# Reshaping a nanobody against a bacterial Fic-like protein

The starting design was a 115-residue nanobody, set against helices and neighbouring loops of a bacterial protein containing a Fic-like (filamentation induced by cAMP) C-terminal domain.

Target sequence, possibly a single domain: MNTGQVTGEIKKLVQVCISELSRKELQSKLKLKHRDNFTDKYLKPALEAGFIEMTIPEKPRSSKQKYRLTIKGKSILEVIVYNKFMKEVVK

Starting nanobody: QVQLQESGGGLVQAGGSLRLSCAASGSTDGDLNVTWYRQAPGKQREWVATMLPFGRKFYASSVEGRFTLSRDNAKNTVYLQMNSLKPEDTAVYYCNLDQDLEDYWGQGTQVTVSS

Folding the sequences together gives this model.
């Protein structure tokens, strides 16, 4: 899988989604103030691309809803981390 | 807000073993994304091993089979078990925590492998 076609927003979301986290927790970790920006540029694209999934998909608007990485999401995280090591700049 | 402390370095004979610890305190999240680096005098810093939050582990080819990562979540600590040590492993070892898109570094621990 080539991360060059994954948006920077999705890359950031995948890197902070290290457990089952609520929308507010994810938004907070990304330090984003505006829900619509978070939803439209981070959450929805990552859900649609299959990098994250709902823990309660049958109740999408549940107040208990959380999100976690899919197998595809974990794979992209591994690629992001691998590329970081291969591009490490030593001072 | 997050502090890291490496420990476990020292002097050891070739073929020996050491276990390094990277203990995190402060505002940490569950499974830590910890990377070990090392730097010998006059050389560039070298990646050694990485533990991802969900337990996936990666090792540099120079250490694979000899070094093993593990984690104790109760102590917020990641370990690097170093077996079959060689003089080439002599370096200052640093741990790095990647949390919430920020990097935190420890001060390093010296490992010296004598022949």
């Amino acid at each position: 899988m080539n991360t060059g076609q994954v948006t920077g927003e999705i890359k950031k979301l995948v890197q902070v989604c290290i457990s089952e986290l609520s929308r507010k927790e994810l938004q907070s970790k990304l330090k984003l103030k505006h829900r619509d920006n978070f939803t439209d540029k981070y959450l929805k694209p990552a859900l649609e691309a299959g990098f994250i999934e709902m823990t309660i998909p049958e109740k999408p608007r549940s107040s208990k809803q959380k999100y976690r990485l899919t197998i595809k999401g974990k794979s992209i995280l591994e690629v992001i981390v691998y590329n970081k090591f291969m591009k490490e700049v030593v001072k | 807000q997050v502090q890291l402390q490496e420990s476990g370095g020292g002097l050891v004979q070739a073929g020996g073993s050491l276990r390094l610890s990277c203990a995190a305190s402060g505002s940490t999240d569950g499974d830590l994304n910890v990377t070990w680096y090392r730097q010998a005098p006059g050389k560039q810093r070298e990646w050694v091993a990485t533990m991802l939050p969900f337990g996936r582990k990666f090792y540099a080819s120079s250490v694979e089979g000899r070094f093993t990562l593990s984690r104790d979540n109760a102590k917020n600590t990641v370990y690097l078990q170093m077996n079959s040590l060689k003089p080439e492993d002599t370096a200052v070892y640093y741990c790095n925590l990647d949390q919430d898109l920020e990097d935190y570094w420890g001060q390093g621990t010296q490992v010296t492998v004598s022949s």

Every structure and every effect on binding described here came from computation, not experiment. Numbering runs sequentially along each chain, not by an antibody scheme.

The nanobody's CDR2 loop lay against the target's Ile18 and its helix from Lys74 to Val81, while Thr35, Trp47 and Thr50 met target Phe85. In CDR3, Leu101 rested on target Lys12, Gln15 and Val16, and acidic side chains paired with target Lys29, Lys31 and Lys84.

Each variant was built on, and compared with, the best so far: the working design. Swapped residues always belong to the nanobody, and the partners they touch to the target.

## Asp31→Arg + Phe54→Leu + Asp100→Asn

Asp31 in CDR1 grazed Ile18, Phe54 in CDR2 lay on Lys74 and Leu77, and Asp100 in CDR3 formed a salt bridge with Lys29. Predicted affinity was essentially unchanged, so the starting design stayed.

In a shifted pose, Arg31 hydrogen-bonded to the backbone of Gln15 and Cys17, and Leu54 met Lys74 and Glu78. Target Lys29 lost its salt bridges, so gains and losses may have cancelled.

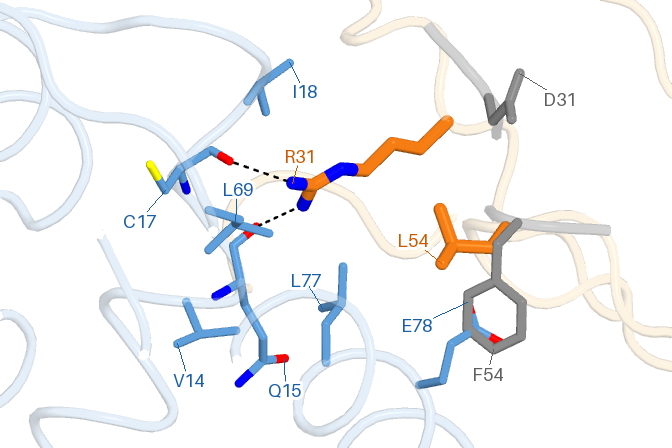
Phe54→Leu and Asp31→Arg near target Gln15, Cys17, Ile18 and Glu78, with the old binder laid onto the new pose, old side chains gray, new ones orange and target residues blue. Here and below, any dashes link polar atoms that lie close in one sampled model; a bond that most other predictions lack is treated as absent in the text.

## Asp31→Ile + Leu52→Ile + Pro53→Leu

Asp31 brushed Ile18, while in CDR2 Leu52 contacted Glu78 and Val81 and Pro53 sat on Ile18. By the model, this variant was about as likely to bind, and it was not kept.

Ile31 found no steady partner, Ile52 kept the same neighbours, and Leu53 added Leu77. The extra hydrophobic contact apparently bought little.

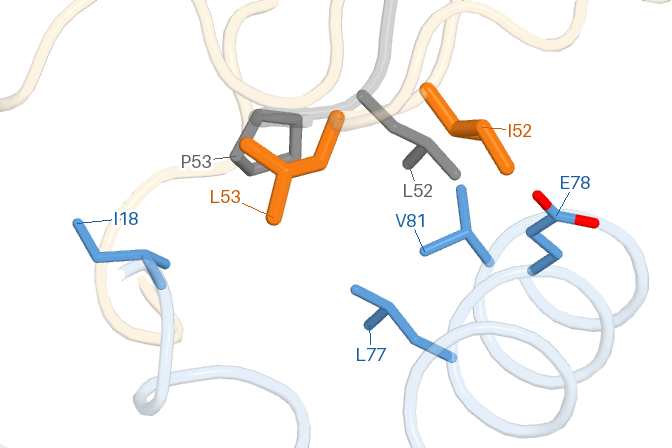
Leu52→Ile and Pro53→Leu beside target Ile18, Leu77, Glu78 and Val81.

## Asp29→Gly + Thr50→Asn + Arg56→Lys

Asp29 in CDR1 touched Ile18 and paired with Lys29. In CDR2, Thr50 met Phe85 and Arg56 paired with Glu78. Predicted affinity held level, and the working design stood.

Gly29 and Lys56 made no salt bridges, and Asn50 only skimmed Val81 and Phe85, suggesting that the lost contacts were dispensable.

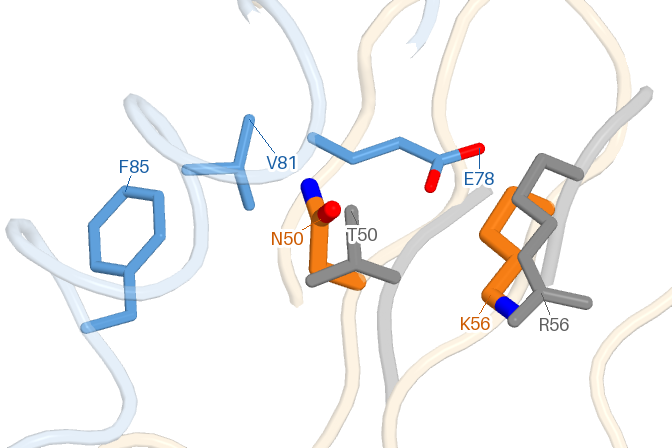
Thr50→Asn and Arg56→Lys with target Glu78, Val81 and Phe85.

## Asp29→Phe + Pro53→Gln + Leu101→Asp

Asp29 and Pro53 shared Ile18, Asp29 also bridged to Lys29, and Leu101 covered Lys12, Gln15 and Val16. The model judged this variant less likely to bind.

It could not be placed reliably. Burying a carboxylate against Val16 would be costly, making Asp101 a plausible but unisolated cause.

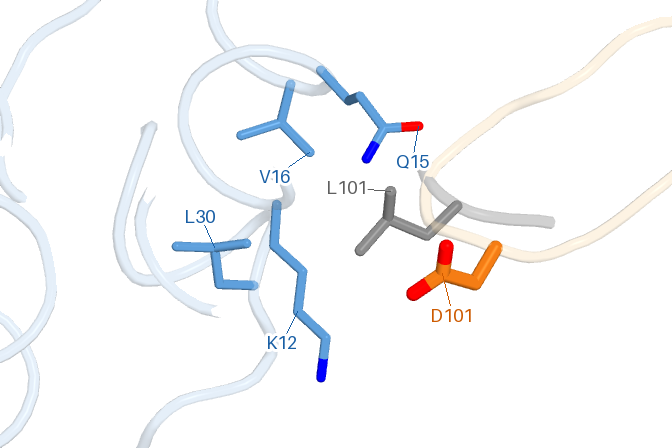
Leu101→Asp near target Lys12, Gln15 and Val16, laid onto the earlier design's pose.

## Asp31→Asn + Phe58→Met + Asp98→Tyr

Asp31 made faint contact with Ile18, as did Phe58 in CDR2 with Glu78. Asp98 in CDR3 paired with Lys84. Predicted affinity was much higher, and this became the working design.

Asn31 settled on Ile18 and Met58 on Tyr82. Tyr98 lay against Lys84 and Phe85 and hydrogen-bonded to Gln15. A ring can cover nonpolar surface while its hydroxyl reaches a polar partner, which may have outweighed the salt bridges lost at nanobody positions 98 and 29. Credit belonged to the swaps together.

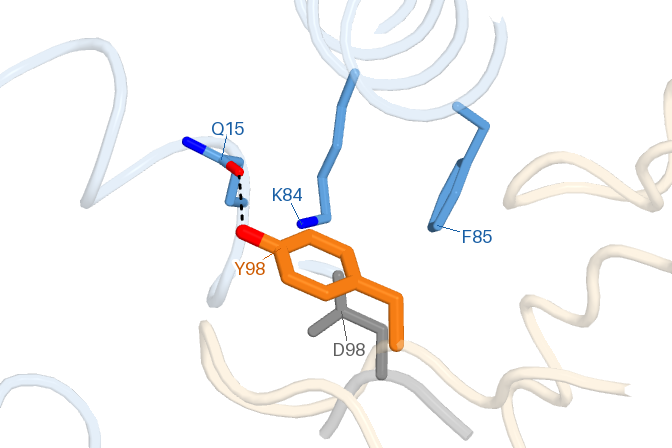
Asp98→Tyr among target Gln15, Lys84 and Phe85.

## Thr50→Asp + Leu52→Ile + Asp100→Tyr

Thr50 now only grazed Phe85, Leu52 lay on Glu78 and Val81, and Asp100 paired with Lys29. The variant was far less likely to bind, by the model.

No dependable pose emerged. Ile52 had been tolerated earlier, so suspicion fell on the new charge near Phe85 or the bulky ring replacing Lys29's partner.

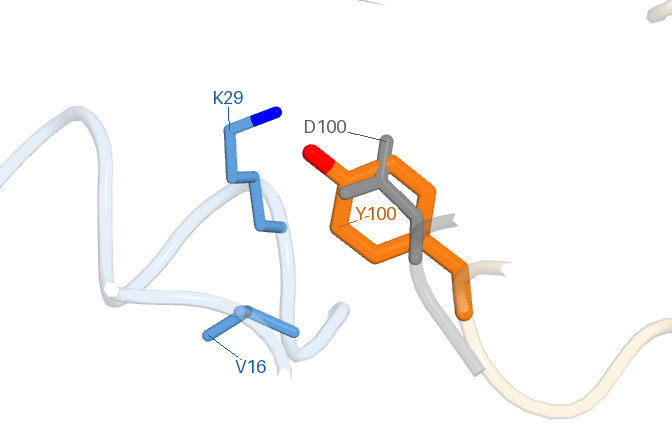
Asp100→Tyr beside target Val16 and Lys29, laid onto the earlier design's pose.

## Asn96→His + Asp100→Ile + Leu101→Lys

Within CDR3, Asn96 brushed Phe85, Asp100 held Lys29, and Leu101 rested on Lys12, Gln15 and Val16. Predicted affinity was sharply lower.

The docking was uncertain. Removing an acid and adding a lysine probably suited this lysine-rich surface poorly, and sacrificed a hydrophobic contact too.

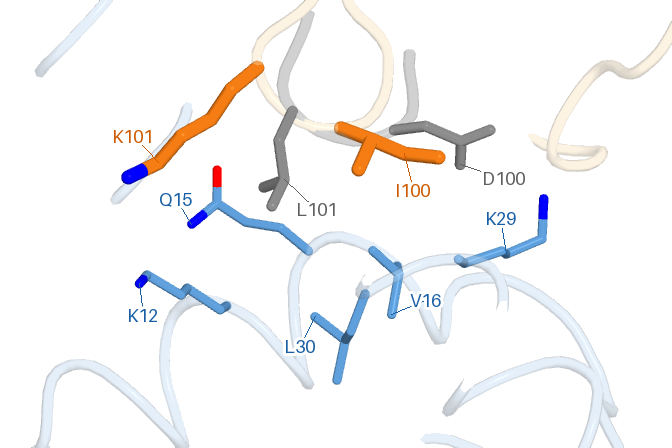
Leu101→Lys and Asp100→Ile with target Lys12, Gln15, Val16 and Lys29.

## Asn31→Ile + Asn33→Ile + Pro53→Ser + Tyr98→Asp

Asn31 touched Ile18, Asn33 in CDR1 skimmed Val81 and Phe85, and Pro53 met Leu77. Tyr98 spanned Gln15, Lys84 and Phe85. Binding became much less likely in the model.

Neither isoleucine found a lasting contact, and Ser53 sat on Ile18. Asp98 recovered its salt bridge with Lys84, which seemed a poor substitute for the tyrosine's ring and hydrogen bond.

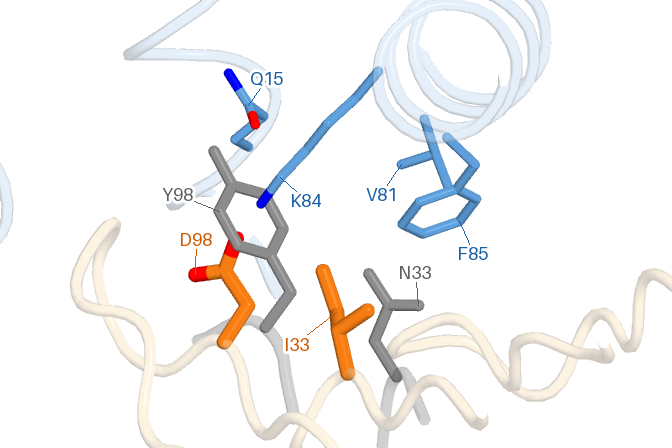
Tyr98→Asp and Asn33→Ile near target Gln15, Val81, Lys84 and Phe85.

## Asn33→Ile + Leu52→Ile + Tyr98→Asp

Asn33 lightly touched Val81 and Phe85, Leu52 met Glu78 and Val81, and Tyr98 linked Gln15 with Lys84 and Phe85. This combination had far lower predicted affinity.

Ile33 only brushed Val81 and Ile52 kept leucine's partners. With Asp98 holding just Lys84, the missing tyrosine was again the likeliest explanation.

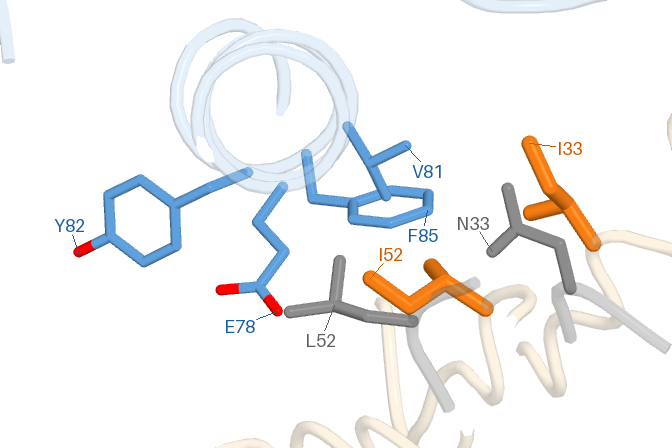
Leu52→Ile and Asn33→Ile facing target Glu78, Val81, Tyr82 and Phe85.

## Asp29→Leu + Asn31→Ser + Thr35→Leu

In CDR1, Asp29 grazed Ile18, Asn31 rested on it, and Thr35 met Phe85. The model made this variant less likely to bind.

Leu35 still contacted Phe85, but Leu29 and Ser31 had no steady partners. A looser hold around Ile18 may have been the cost.

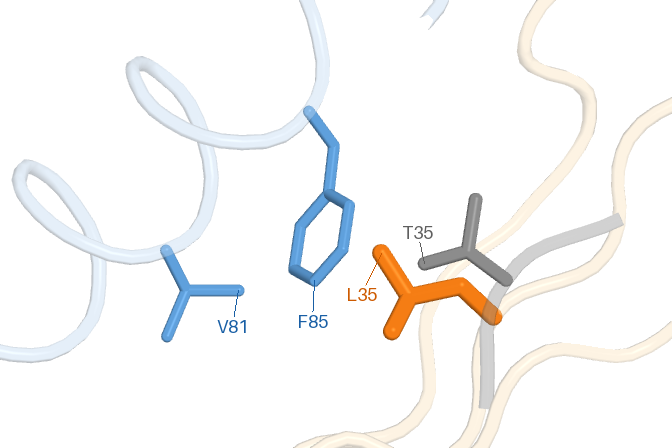
Thr35→Leu next to target Val81 and Phe85.

## Asn33→Thr + Leu52→Ile + Tyr98→Asp

Asn33 sat at the edge of Val81 and Phe85, Leu52 on Glu78 and Val81, and Tyr98 across Gln15, Lys84 and Phe85. Predicted affinity came out lower.

Thr33 hardly reached Val81, Ile52 kept leucine's contacts, and Asp98 again paired with Lys84. The drop was milder than in the matching Ile33 variant, perhaps because nanobody Asn31 now hydrogen-bonded to the backbone of Ile18.

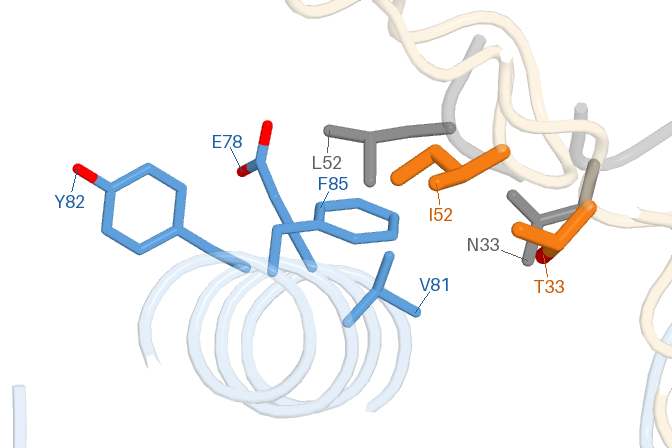
Leu52→Ile and Asn33→Thr with target Glu78, Val81, Tyr82 and Phe85.

## Thr35→Tyr + Asp100→Met + Glu102→Asp

Thr35 contacted Phe85, Asp100 paired with Lys29, and Glu102 in CDR3 only just reached Lys31. By the model, binding was far less likely.

The complex had no trustworthy arrangement. Tyrosine may have crowded Phe85, and methionine could not offset Lys29's charge.

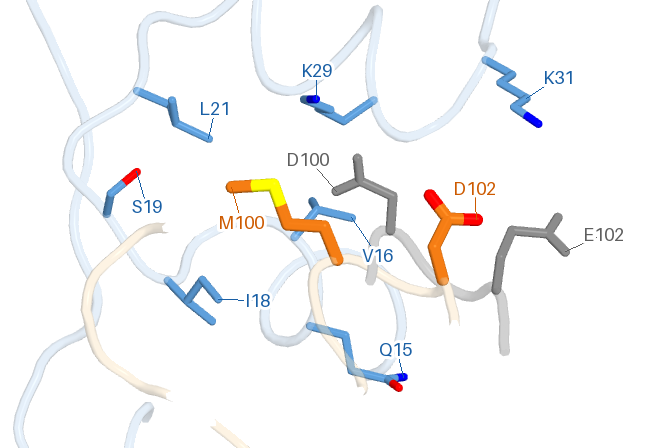
Asp100→Met and Glu102→Asp near target Val16, Ile18, Lys29 and Lys31.

## Asn33→Asp + Phe54→Tyr + Asp100→His + Asp103→Ser

Asn33 skimmed Val81 and Phe85, and Phe54 nestled among Ile18, Leu69, Lys74 and Leu77. In CDR3, Asp100 and Asp103 paired with Lys29 and Lys84 respectively. Predicted affinity was much lower.

No pose was convincing. Losing those acids while bringing polar groups to hydrophobic surfaces offered several possible causes.

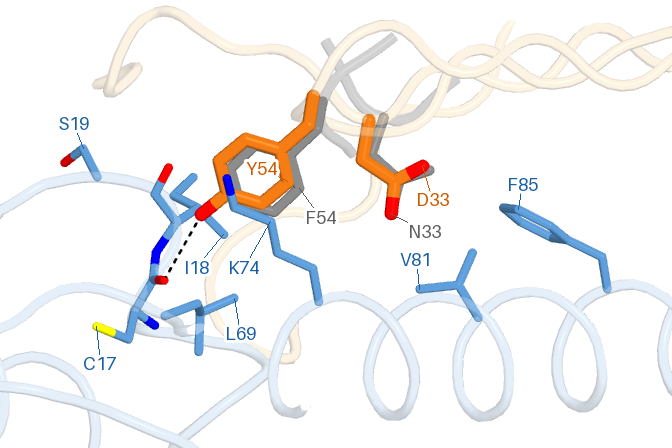
Phe54→Tyr and Asn33→Asp with target Ile18, Leu69, Lys74, Val81 and Phe85.

## Leu52→Pro + Phe54→Ser + Asp100→Gly + Asp103→Tyr

Leu52 covered Glu78 and Val81, Phe54 occupied the patch around Ile18 and Leu77, and the aspartates held Lys29 and Lys84. The variant was much less likely to bind, according to the model.

The nanobody shifted. Pro52 lost steady contact, Ser54 met only Glu78, and Gly100 barely reached the target. Tyr103 lay on Lys84 and hydrogen-bonded to Glu88, apparently too little to replace the lost packing and charge pairs.

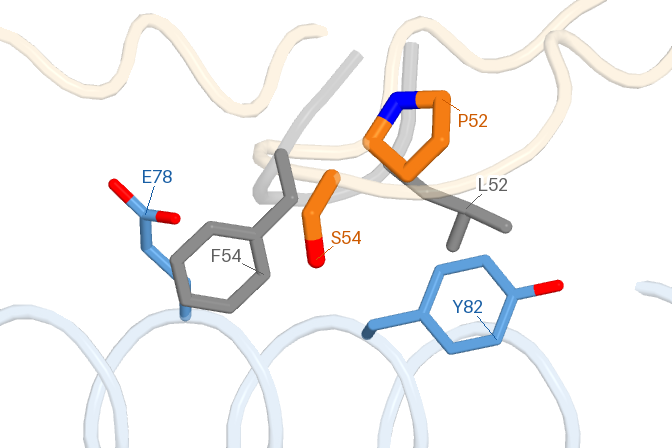
Phe54→Ser and Leu52→Pro near target Glu78 and Tyr82, with the old binder laid onto the new pose.

## Thr50→Ser + Tyr98→Gln + Asp100→Asn

Thr50 brushed Phe85, Tyr98 contacted Gln15, Lys84 and Phe85, and Asp100 bridged to Lys29. The result was a far lower predicted affinity.

Ser50 met Phe85, Gln98 hydrogen-bonded to Gln15 and Lys84, and Asn100 to Lys29. Since Asn100 had appeared earlier without a net penalty, the lost ring against Phe85 may have mattered more.

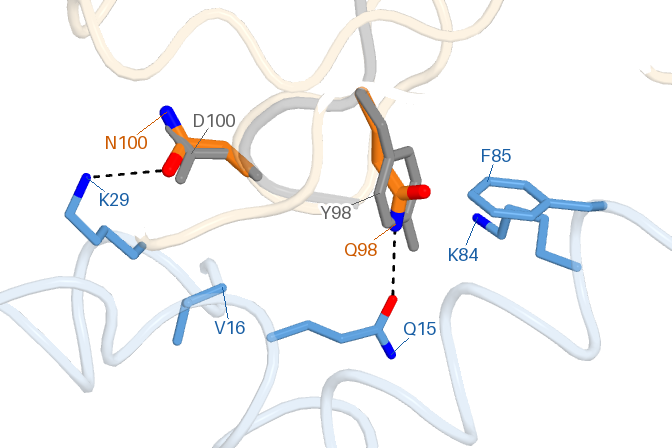
Tyr98→Gln and Asp100→Asn beside target Gln15, Lys29, Lys84 and Phe85.

## Pro53→Arg + Phe54→Asn + Arg56→Leu

Pro53 lay on Leu77, Phe54 among Ile18, Leu69, Lys74 and Leu77, and Arg56 paired with Glu78. Binding was less likely, by the model.

The pose moved, leaving Arg53 grazing Ile18, Asn54 on Glu78 and Leu56 on Tyr82. Polar replacements probably could not hold the hydrophobic patch around Leu77.

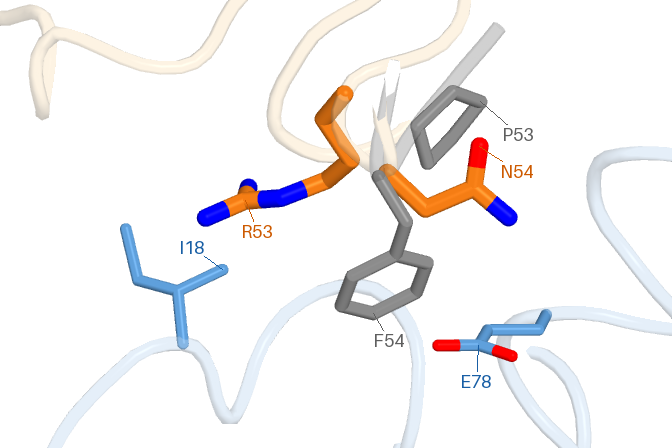
Phe54→Asn and Pro53→Arg near target Ile18 and Glu78, with the old binder laid onto the new pose.

## Thr28→Ser + Leu32→Asn + Asn33→Ile + Asp103→Glu

Thr28 and Leu32 in CDR1 had no steady partners, Asn33 skimmed Val81 and Phe85, and Asp103 paired with Lys84. Predicted affinity was higher, and the variant took over as the working design.

Ser28 stayed free and Asn32 brushed Ile18. Ile33, now alongside Tyr98, rested on Val81. The longer Glu103 kept the salt bridge and also reached Phe85. Both additions plausibly helped, although nanobody Thr35 and Met58 lost contacts.

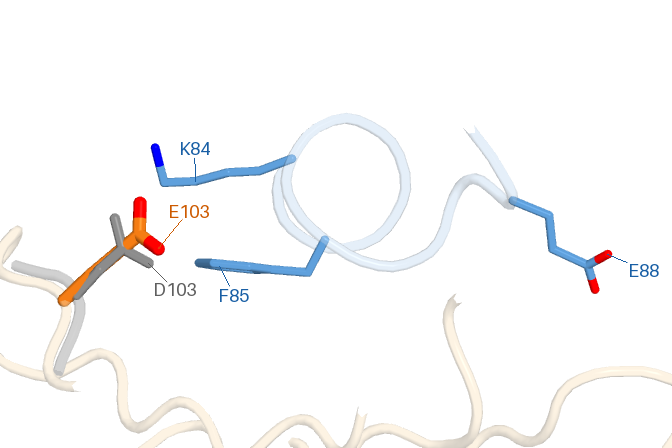
Asp103→Glu with target Lys84, Phe85 and Glu88.

## Leu52→Ile + Pro53→Ser + Lys57→Leu

In CDR2, Leu52 touched Glu78 and Val81, Pro53 touched Ile18 and Leu77, and Lys57 had no regular partner. The model found this variant more likely to bind, and it was carried forward.

Ile52 now met Leu77 and Val81, Ser53 only grazed Ile18, and Leu57 remained free. Nanobody Ile33 extended to Ile18 and Phe85, while Asn31 hydrogen-bonded to Ser19. Because Ile52 and Ser53 had also appeared in losing variants, the gain probably depended on this combination.

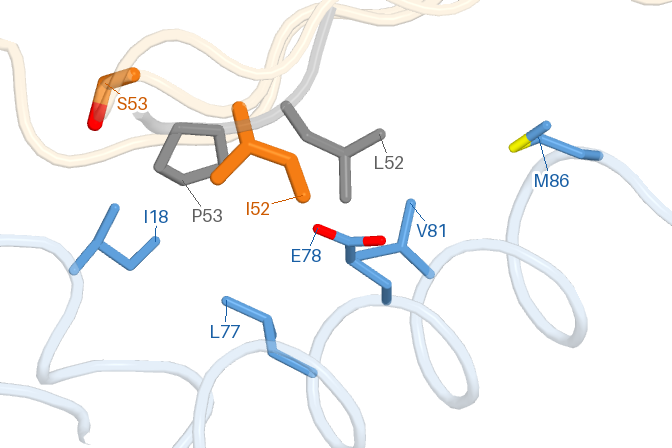
Leu52→Ile and Pro53→Ser near target Ile18, Leu77, Glu78 and Val81.

## What the predictions favor

That last variant was the best overall, with a confidently modelled interface and much higher predicted affinity than the start.

Final nanobody: QVQLQESGGGLVQAGGSLRLSCAASGSSDGNNIVTWYRQAPGKQREWVATMISFGRLMYASSVEGRFTLSRDNAKNTVYLQMNSLKPEDTAVYYCNLYQDLEEYWGQGTQVTVSS

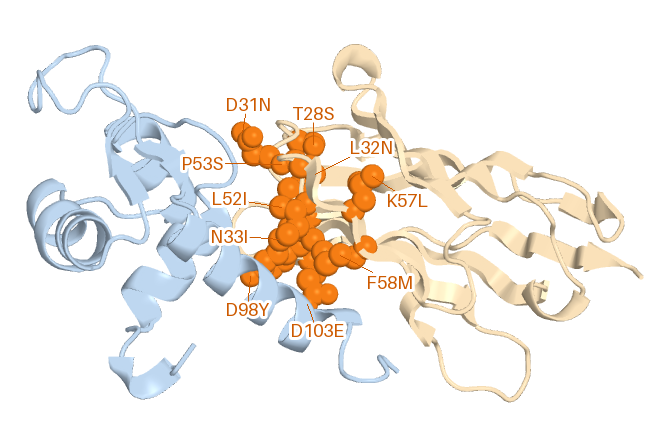
The final complex, target pale blue and nanobody pale orange, with side chains that differ from the start as orange spheres.

Although no swap was tested alone, the predictions favored tyrosine at nanobody position 98, joining target Gln15 to Lys84 and Phe85. They favored hydrophobic side chains at 33, 52 and 54, covering target Ile18, Leu77, Val81 and Phe85, and leucine at 101 against Val16. Around these, acids at 100 and 103 suited target Lys29 and Lys84, while the nanobody's Asp29 and Arg56 salt bridges seemed optional.

The changes to avoid, on these predictions, were replacing Tyr98 with aspartate or glutamine, charging position 101, and making position 54 polar. Removing Asp100 also looked risky: it was tolerated only once, in a shifted pose with other new contacts.